Student: The target is a GNAT acetyltransferase domain-containing protein from Chryseobacterium: MDFSLLHIRKATENDLDFLLDLRVKTMNEHLINSGLLIDKDAHLQRILYKFEDAHILIYKETTIGLLKIQHRKTEIEIIQLQILPAFQGNGLGKYILNMIIEEASLTKTPITLSVLKINPALKLYVRTGFKIVEENEHSFIMKF

The starting minibinder is: SKEEKRKRLEAEAKETIEILKKLRAKLEEAKKKGPKFQVDIWEHTIIIQQEFLAEIRQQLKELN

Predicted structure:
Amino acid sequence: MDFSLLHIRKATENDLDFLLDLRVKTMNEHLINSGLLIDKDAHLQRILYKFEDAHILIYKETTIGLLKIQHRKTEIEIIQLQILPAFQGNGLGKYILNMIIEEASLTKTPITLSVLKINPALKLYVRTGFKIVEENEHSFIMKF
Amino acid sequence: SKEEKRKRLEAEAKETIEILKKLRAKLEEAKKKGPKFQVDIWEHTIIIQQEFLAEIRQQLKELN
């Protein structure tokens, strides 16, 4: 996978159908196994939560994922990082995380995120160097 | 206190200016070496830090 062909843009309302499809493909099994709501309205509420921080990941003109990331003076929060299954397993998630880690280093801020305990992304975050700092009913809170 | 808040804001502004200097150097380096995603990240980060600095300066004006 040639990461030089990756780029990012702000999400708009025209991306909502893509984002619903993305959540179904990446989150439904995890949400069901955690006993959380999986209907369309629940997905839409999560998509619209802090939508101003949502960015579309694009590879070779194809929309492939979502990075929802909020920058505060005291921390960078990764709210959502979702990549279509067809584009997983190629090091793309780690590449994106390493760029955010470099940004955090230059701005002297930690990175925080929340991930469902059963989400396979947990292994990606651990391999990248994130540490579990708190545990909730369904999720780990992680920090770099 | 008003004086403690002003001192904190002035320190935050100074730190943000130092961060911006480092980011601009990184951006110039990335423009020469690529890739575009890296340039996009640094341009985005600079805009955010500029917004933080503007907010700090506005709060300092409101204290005076």

Where do they meet?

Tutor: The site includes the target's L6, H7 and I8 on a strand, a helical face from Y95 to T107, and H71, R72 and K73, where a strand becomes a loop. The binder presents two helices. All structures and binding changes here are computed predictions, not laboratory measurements.

Student: The first mutant combines E12->Y, K22->R and F37->Y. The binder's E12 forms a salt bridge with the target's K73, K22 has no steady partner, and F37 rests against L6, H7, I8, I96 and M99. Is the target bound more firmly?

Tutor: No, far less firmly in the prediction, with no reliable placement of the binder. Losing a salt bridge or pushing a hydroxyl into a greasy patch could each contribute.

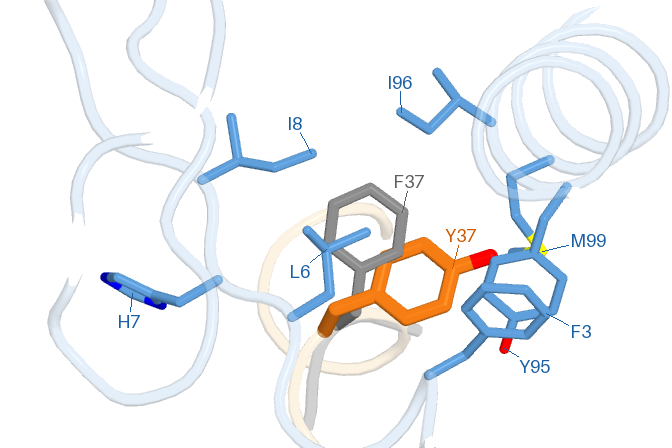
F37->Y near target L6, I8 and M99, with the old side chain gray, the new orange and target residues blue. In every panel, a dashed line is a polar contact in that particular model; the text follows the consensus of the predictions, so the two can differ.

Student: Do L23->I, K26->G and F37->Y weaken the interaction? L23 and K26 lie against the target's L106, and K26 pairs with its E102.

Tutor: Yes, greatly, by prediction, and the docking is uncertain. F37->Y recurs, but glycine also removes a charge and can loosen a helix, so the blame is unresolved.

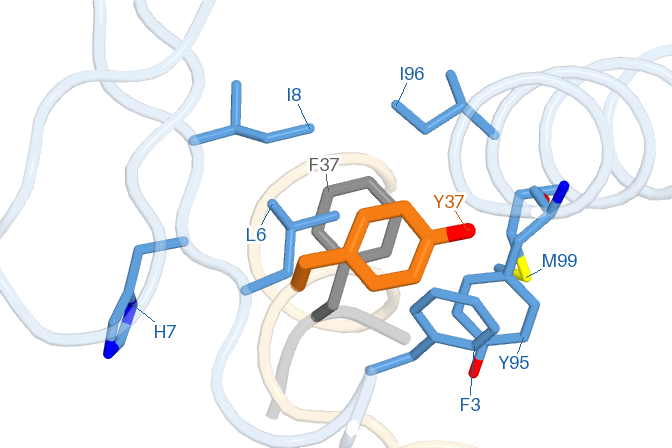
F37->Y beside target L6, H7, I8 and M99.

Student: Summarise the consequence of E12->V, Q49->E and F52->Y. E12 pairs with the target's K73, Q49 grazes T107, and F52 covers R72 and K73.

Tutor: Reduced predicted binding. No dependable arrangement emerges; valine cannot keep the salt bridge, but that is only one possible cause.

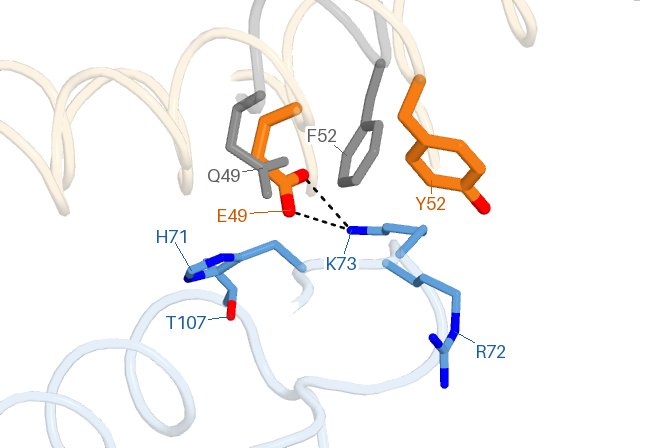
F52->Y and Q49->E with target H71, R72, K73 and T107.

Student: What does I19->M do? I19, in the first helix, leans on the target's T107.

Tutor: Predicted binding becomes weaker, and the binder's position is unclear. Perhaps rigid, branched isoleucine fits here better than flexible methionine.

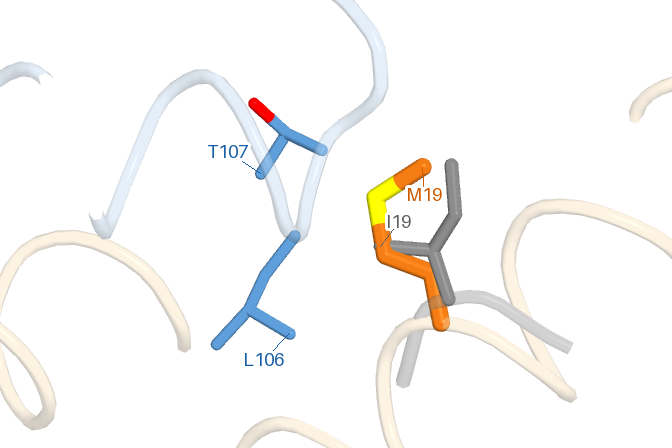
I19->M near target L106 and T107.

Student: A25, in the same helix, has no lasting target contact. Does A25->E hold on as well?

Tutor: Yes, about as well in the model. Glutamate finds no partner either, which probably explains the indifference. The starting design remains the incumbent.

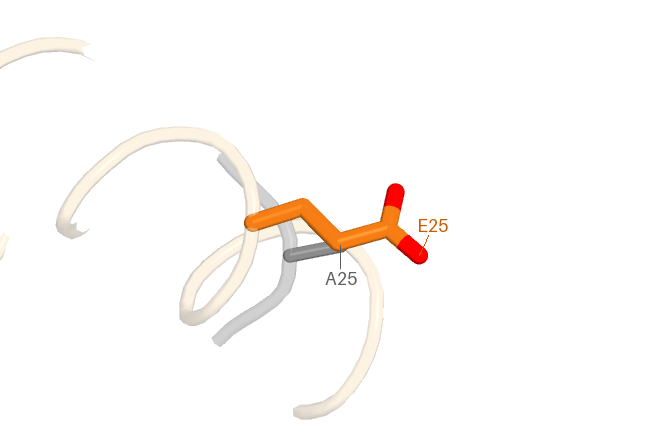
A25->E, with no target residue close enough to draw.

Student: Would D40->E improve on the incumbent? D40, in the second helix, sits against the target's I8.

Tutor: Yes, a predicted improvement, and it becomes the incumbent. E40 still touches I8 and adds hydrogen bonds to H7 and the I8 backbone. The extra methylene probably brings the carboxylate within reach of the strand.

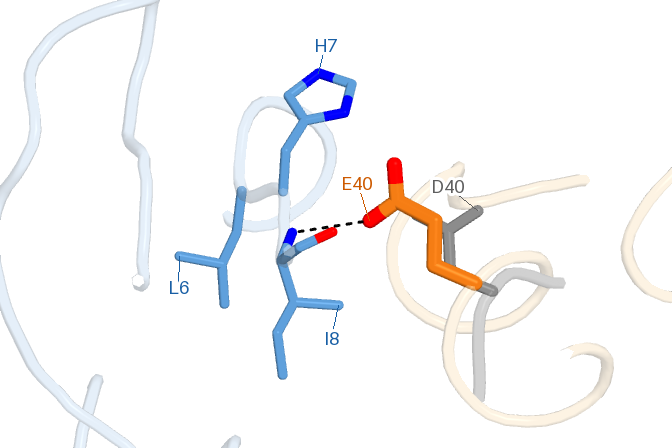
D40->E beside target L6, H7 and I8.

Student: I'm curious whether I48->V, F52->I and I56->T give a firmer grip. I48 meets the target's H71, F52 covers R72 and K73, and I56 brushes K73.

Tutor: No, the predicted grip is looser. V48 keeps H71, but I52 retains only K73 and T56 loses touch. Although the binder's F37 gains a backbone hydrogen bond with L6, the smaller side chains probably leave this end underpacked.

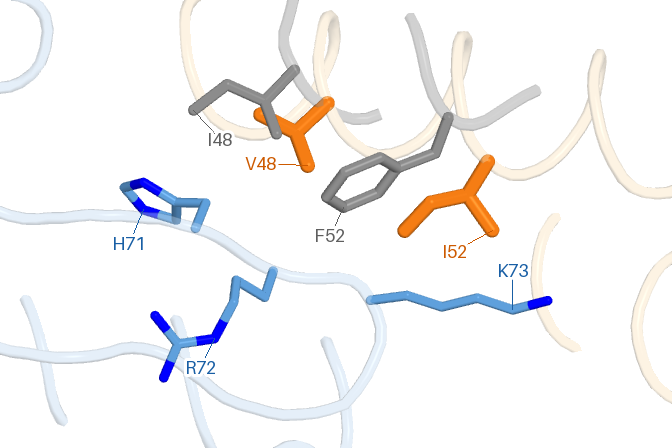
F52->I and I48->V with target H71, R72 and K73.

Student: Do K26->P, I41->V and I48->A weaken the interaction? K26 engages the target's E102 and L106, I41 skims E103, and I48 meets H71.

Tutor: Yes, sharply in the prediction, leaving no trustworthy pose. Proline may disrupt the first helix while the other mutations remove hydrophobic bulk.

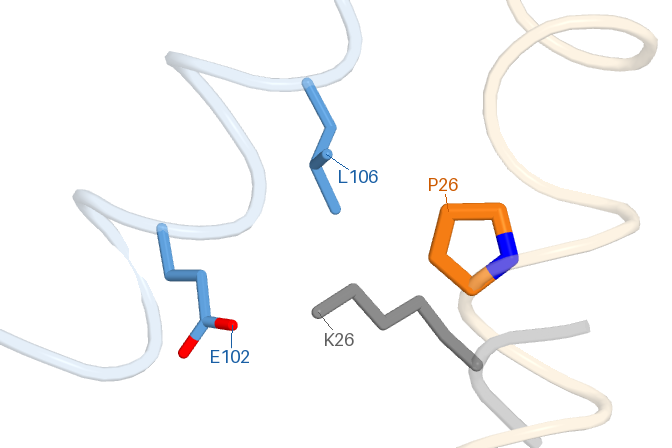
K26->P near target E102 and L106.

Student: Summarise the effect of E43->Q, at a second-helix position without steady target contact.

Tutor: Essentially unaltered predicted binding, so the incumbent stays. Glutamine makes no lasting contact either, suggesting this charge matters little.

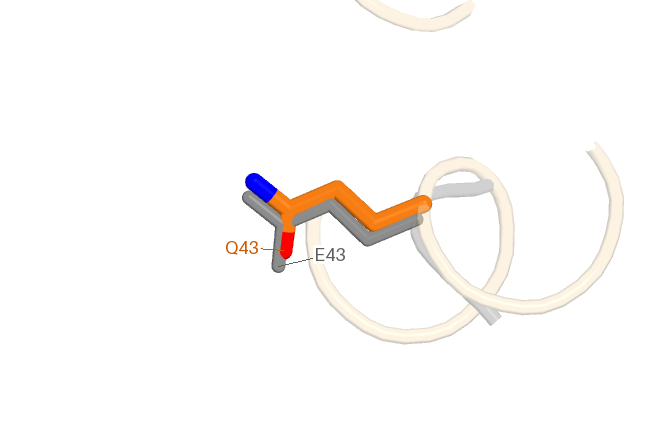
E43->Q, with no target residue near enough to show.

Student: What consequence does E55->D have? E55, farther along that helix, also lacks a regular partner.

Tutor: Practically none is predicted, and it is not kept. Aspartate preserves the charge and likewise stays unengaged.

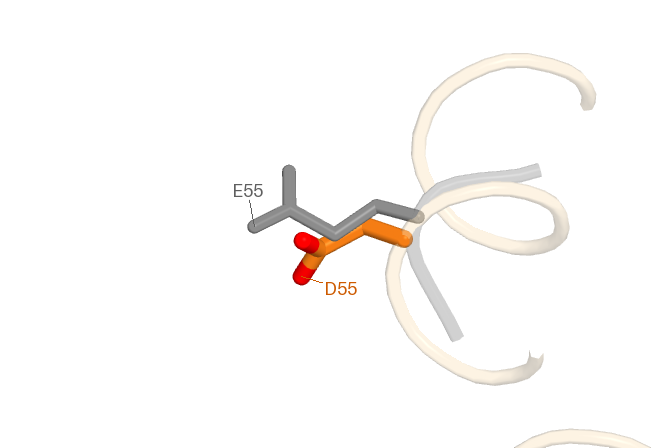
E55->D, with no target residue in drawing range.

Student: Does E40->S hold on as well? E40 hydrogen-bonds to the target's H7 and I8 backbone.

Tutor: No, it is expected to hold less well. Serine only grazes I8 and loses those bonds, though F37's backbone bond to L6 appears. Like aspartate, serine seems too short.

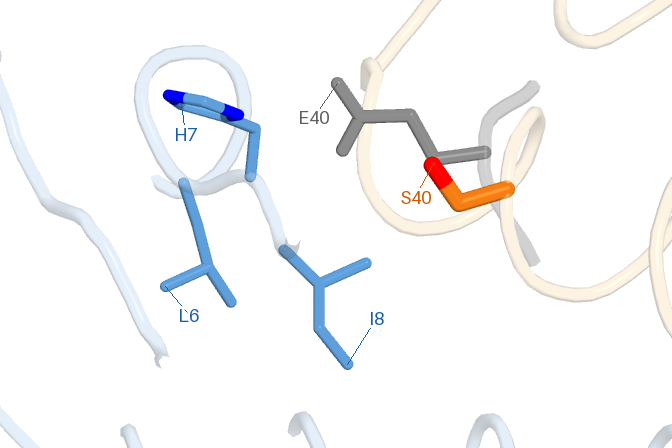
E40->S beside target L6, H7 and I8.

Student: Would K26->Y, F37->W and F52->M be an improvement? K26 engages the target's E102 and L106, F37 now contacts L6, H7, I8, Y95 and M99, and F52 covers R72 and K73.

Tutor: No, a large predicted setback, without a convincing pose. Three separate anchors change together, so none can be singled out.

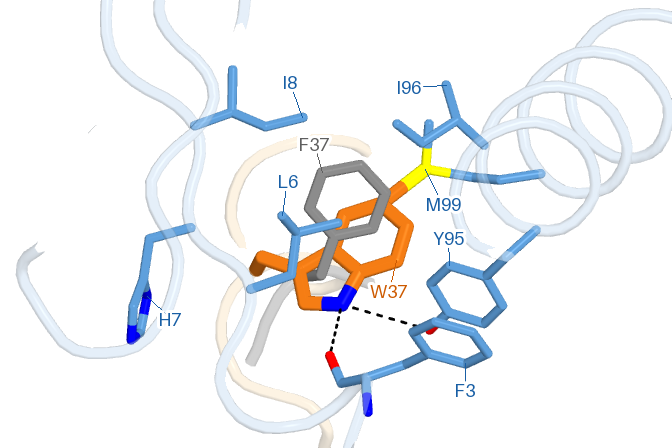
F37->W near target L6, I8, Y95 and M99.

Student: Do E15->D, K36->N and F37->W bind more firmly? E15 brushes the target's K108, K36 in the loop leans on H7, and F37 sits between strand and helix.

Tutor: No, less firmly, as modelled. D15 loses contact and N36 only skims H7. W37 hydrogen-bonds to the F3 backbone and keeps L6, Y95 and M99, but gives up H7 and I8. The larger ring may fit poorly, though the other mutations could contribute.

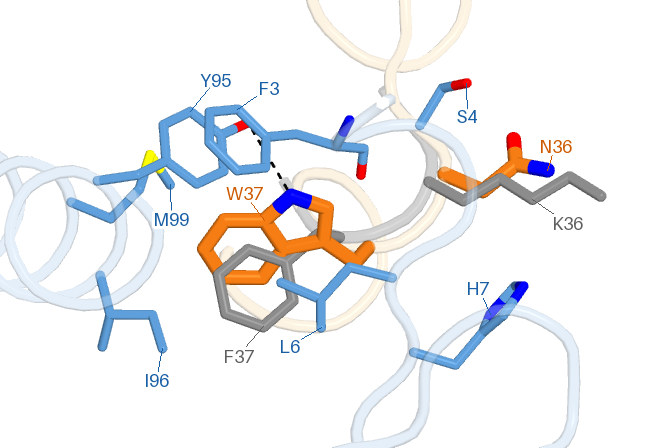
F37->W and K36->N with target F3, L6, H7, Y95 and M99.

Student: Does F52->V alone, at the ring covering the target's R72 and K73, weaken the interaction?

Tutor: Yes, it is predicted to. Valine holds neither residue, and distant gains, binder P35 against F3 and F37's backbone bond to L6, do not compensate. Phenylalanine's broad face probably suits those long side chains.

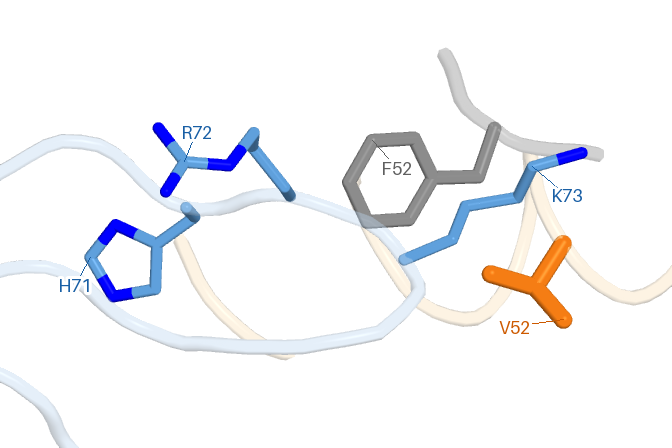
F52->V beside target H71, R72 and K73.

Student: Summarise the consequence of I41->F. I41, in the second helix, only just reaches the target's E103.

Tutor: Greatly enhanced predicted binding, making this the incumbent. F41 nestles against M99, I100 and E103, apparently filling hydrophobic space that isoleucine leaves open. Elsewhere, the binder's K22 settles on L106, K26 lies along E102, and F37 makes its backbone bond to L6.

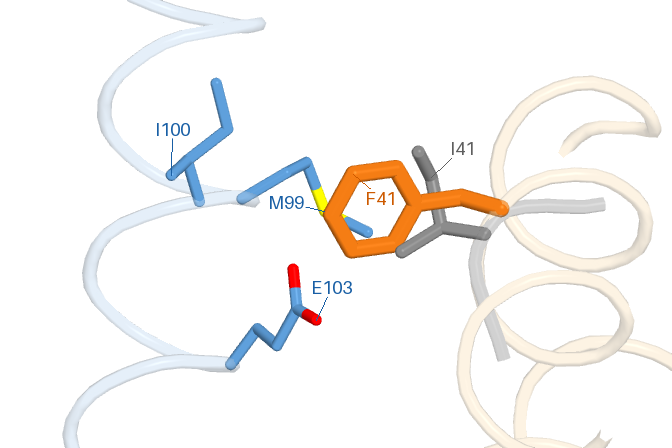
I41->F with target M99, I100 and E103.

Student: What consequence do K36->G, T45->S and E55->D have? K36 leans on the target's H7, T45 rests on E103, and E55 now grazes K73.

Tutor: Predicted binding becomes stronger, and all three are kept. G36 lightly touches L6 and H7, S45 hydrogen-bonds to E103, and D55 forms a salt bridge with K73. F37 gains packing against M99, while P35 loses S4 and E40 loses its packing on I8. The new polar bonds may help, but E55->D alone was neutral earlier, and no mutation can take sole credit.

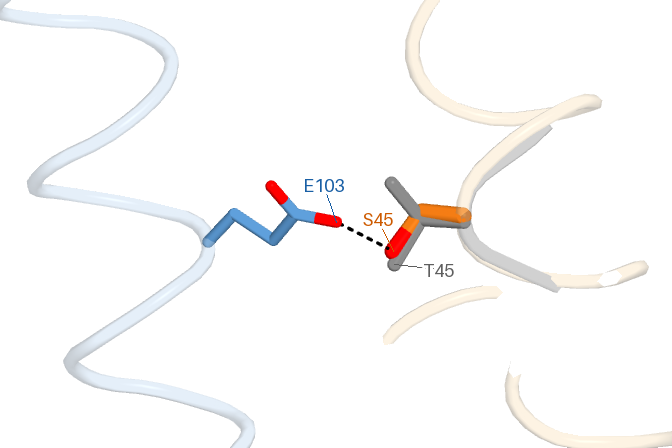
T45->S beside target E103.

Student: Which design is best overall?

Tutor: This last one, carrying K36->G, D40->E, I41->F, T45->S and E55->D. It is predicted to bind far better than the start, with a confidently modelled interface: SKEEKRKRLEAEAKETIEILKKLRAKLEEAKKKGPGFQVEFWEHSIIIQQEFLADIRQQLKELN

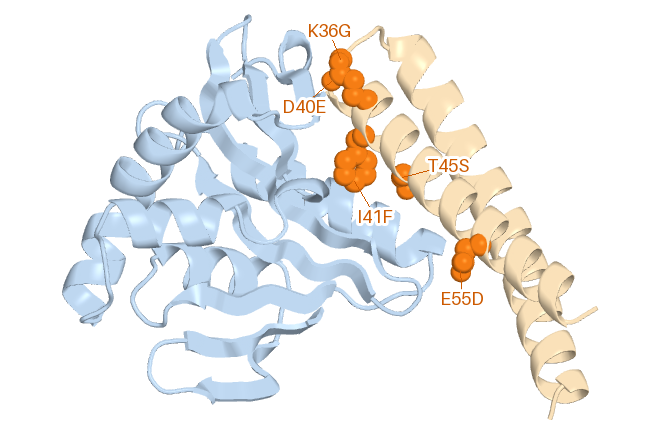
The final complex, target pale blue and binder pale orange, with side chains that differ from the start as orange spheres.

Student: So what does this target want from a binder?

Tutor: The predictions most clearly favor phenylalanine at binder position 41 against M99 and I100, glutamate at 40 reaching H7 and the I8 backbone, phenylalanine at 52 across H71 to K73, and isoleucine at 19 on T107.

With less direct evidence, they favor F37 between strand and helix, L23 and W42 on L106, and I48 on H71. Polar partners complete the interface: binder K26 for E102, Q38 for Y95, a small hydroxyl at 45 for E103, and aspartate at 55 for K73.

They disfavor shortening 40, shrinking 52 and methionine at 19. Tyrosine or tryptophan at 37 and replacements of K26 also look risky, although those appear only alongside other mutations.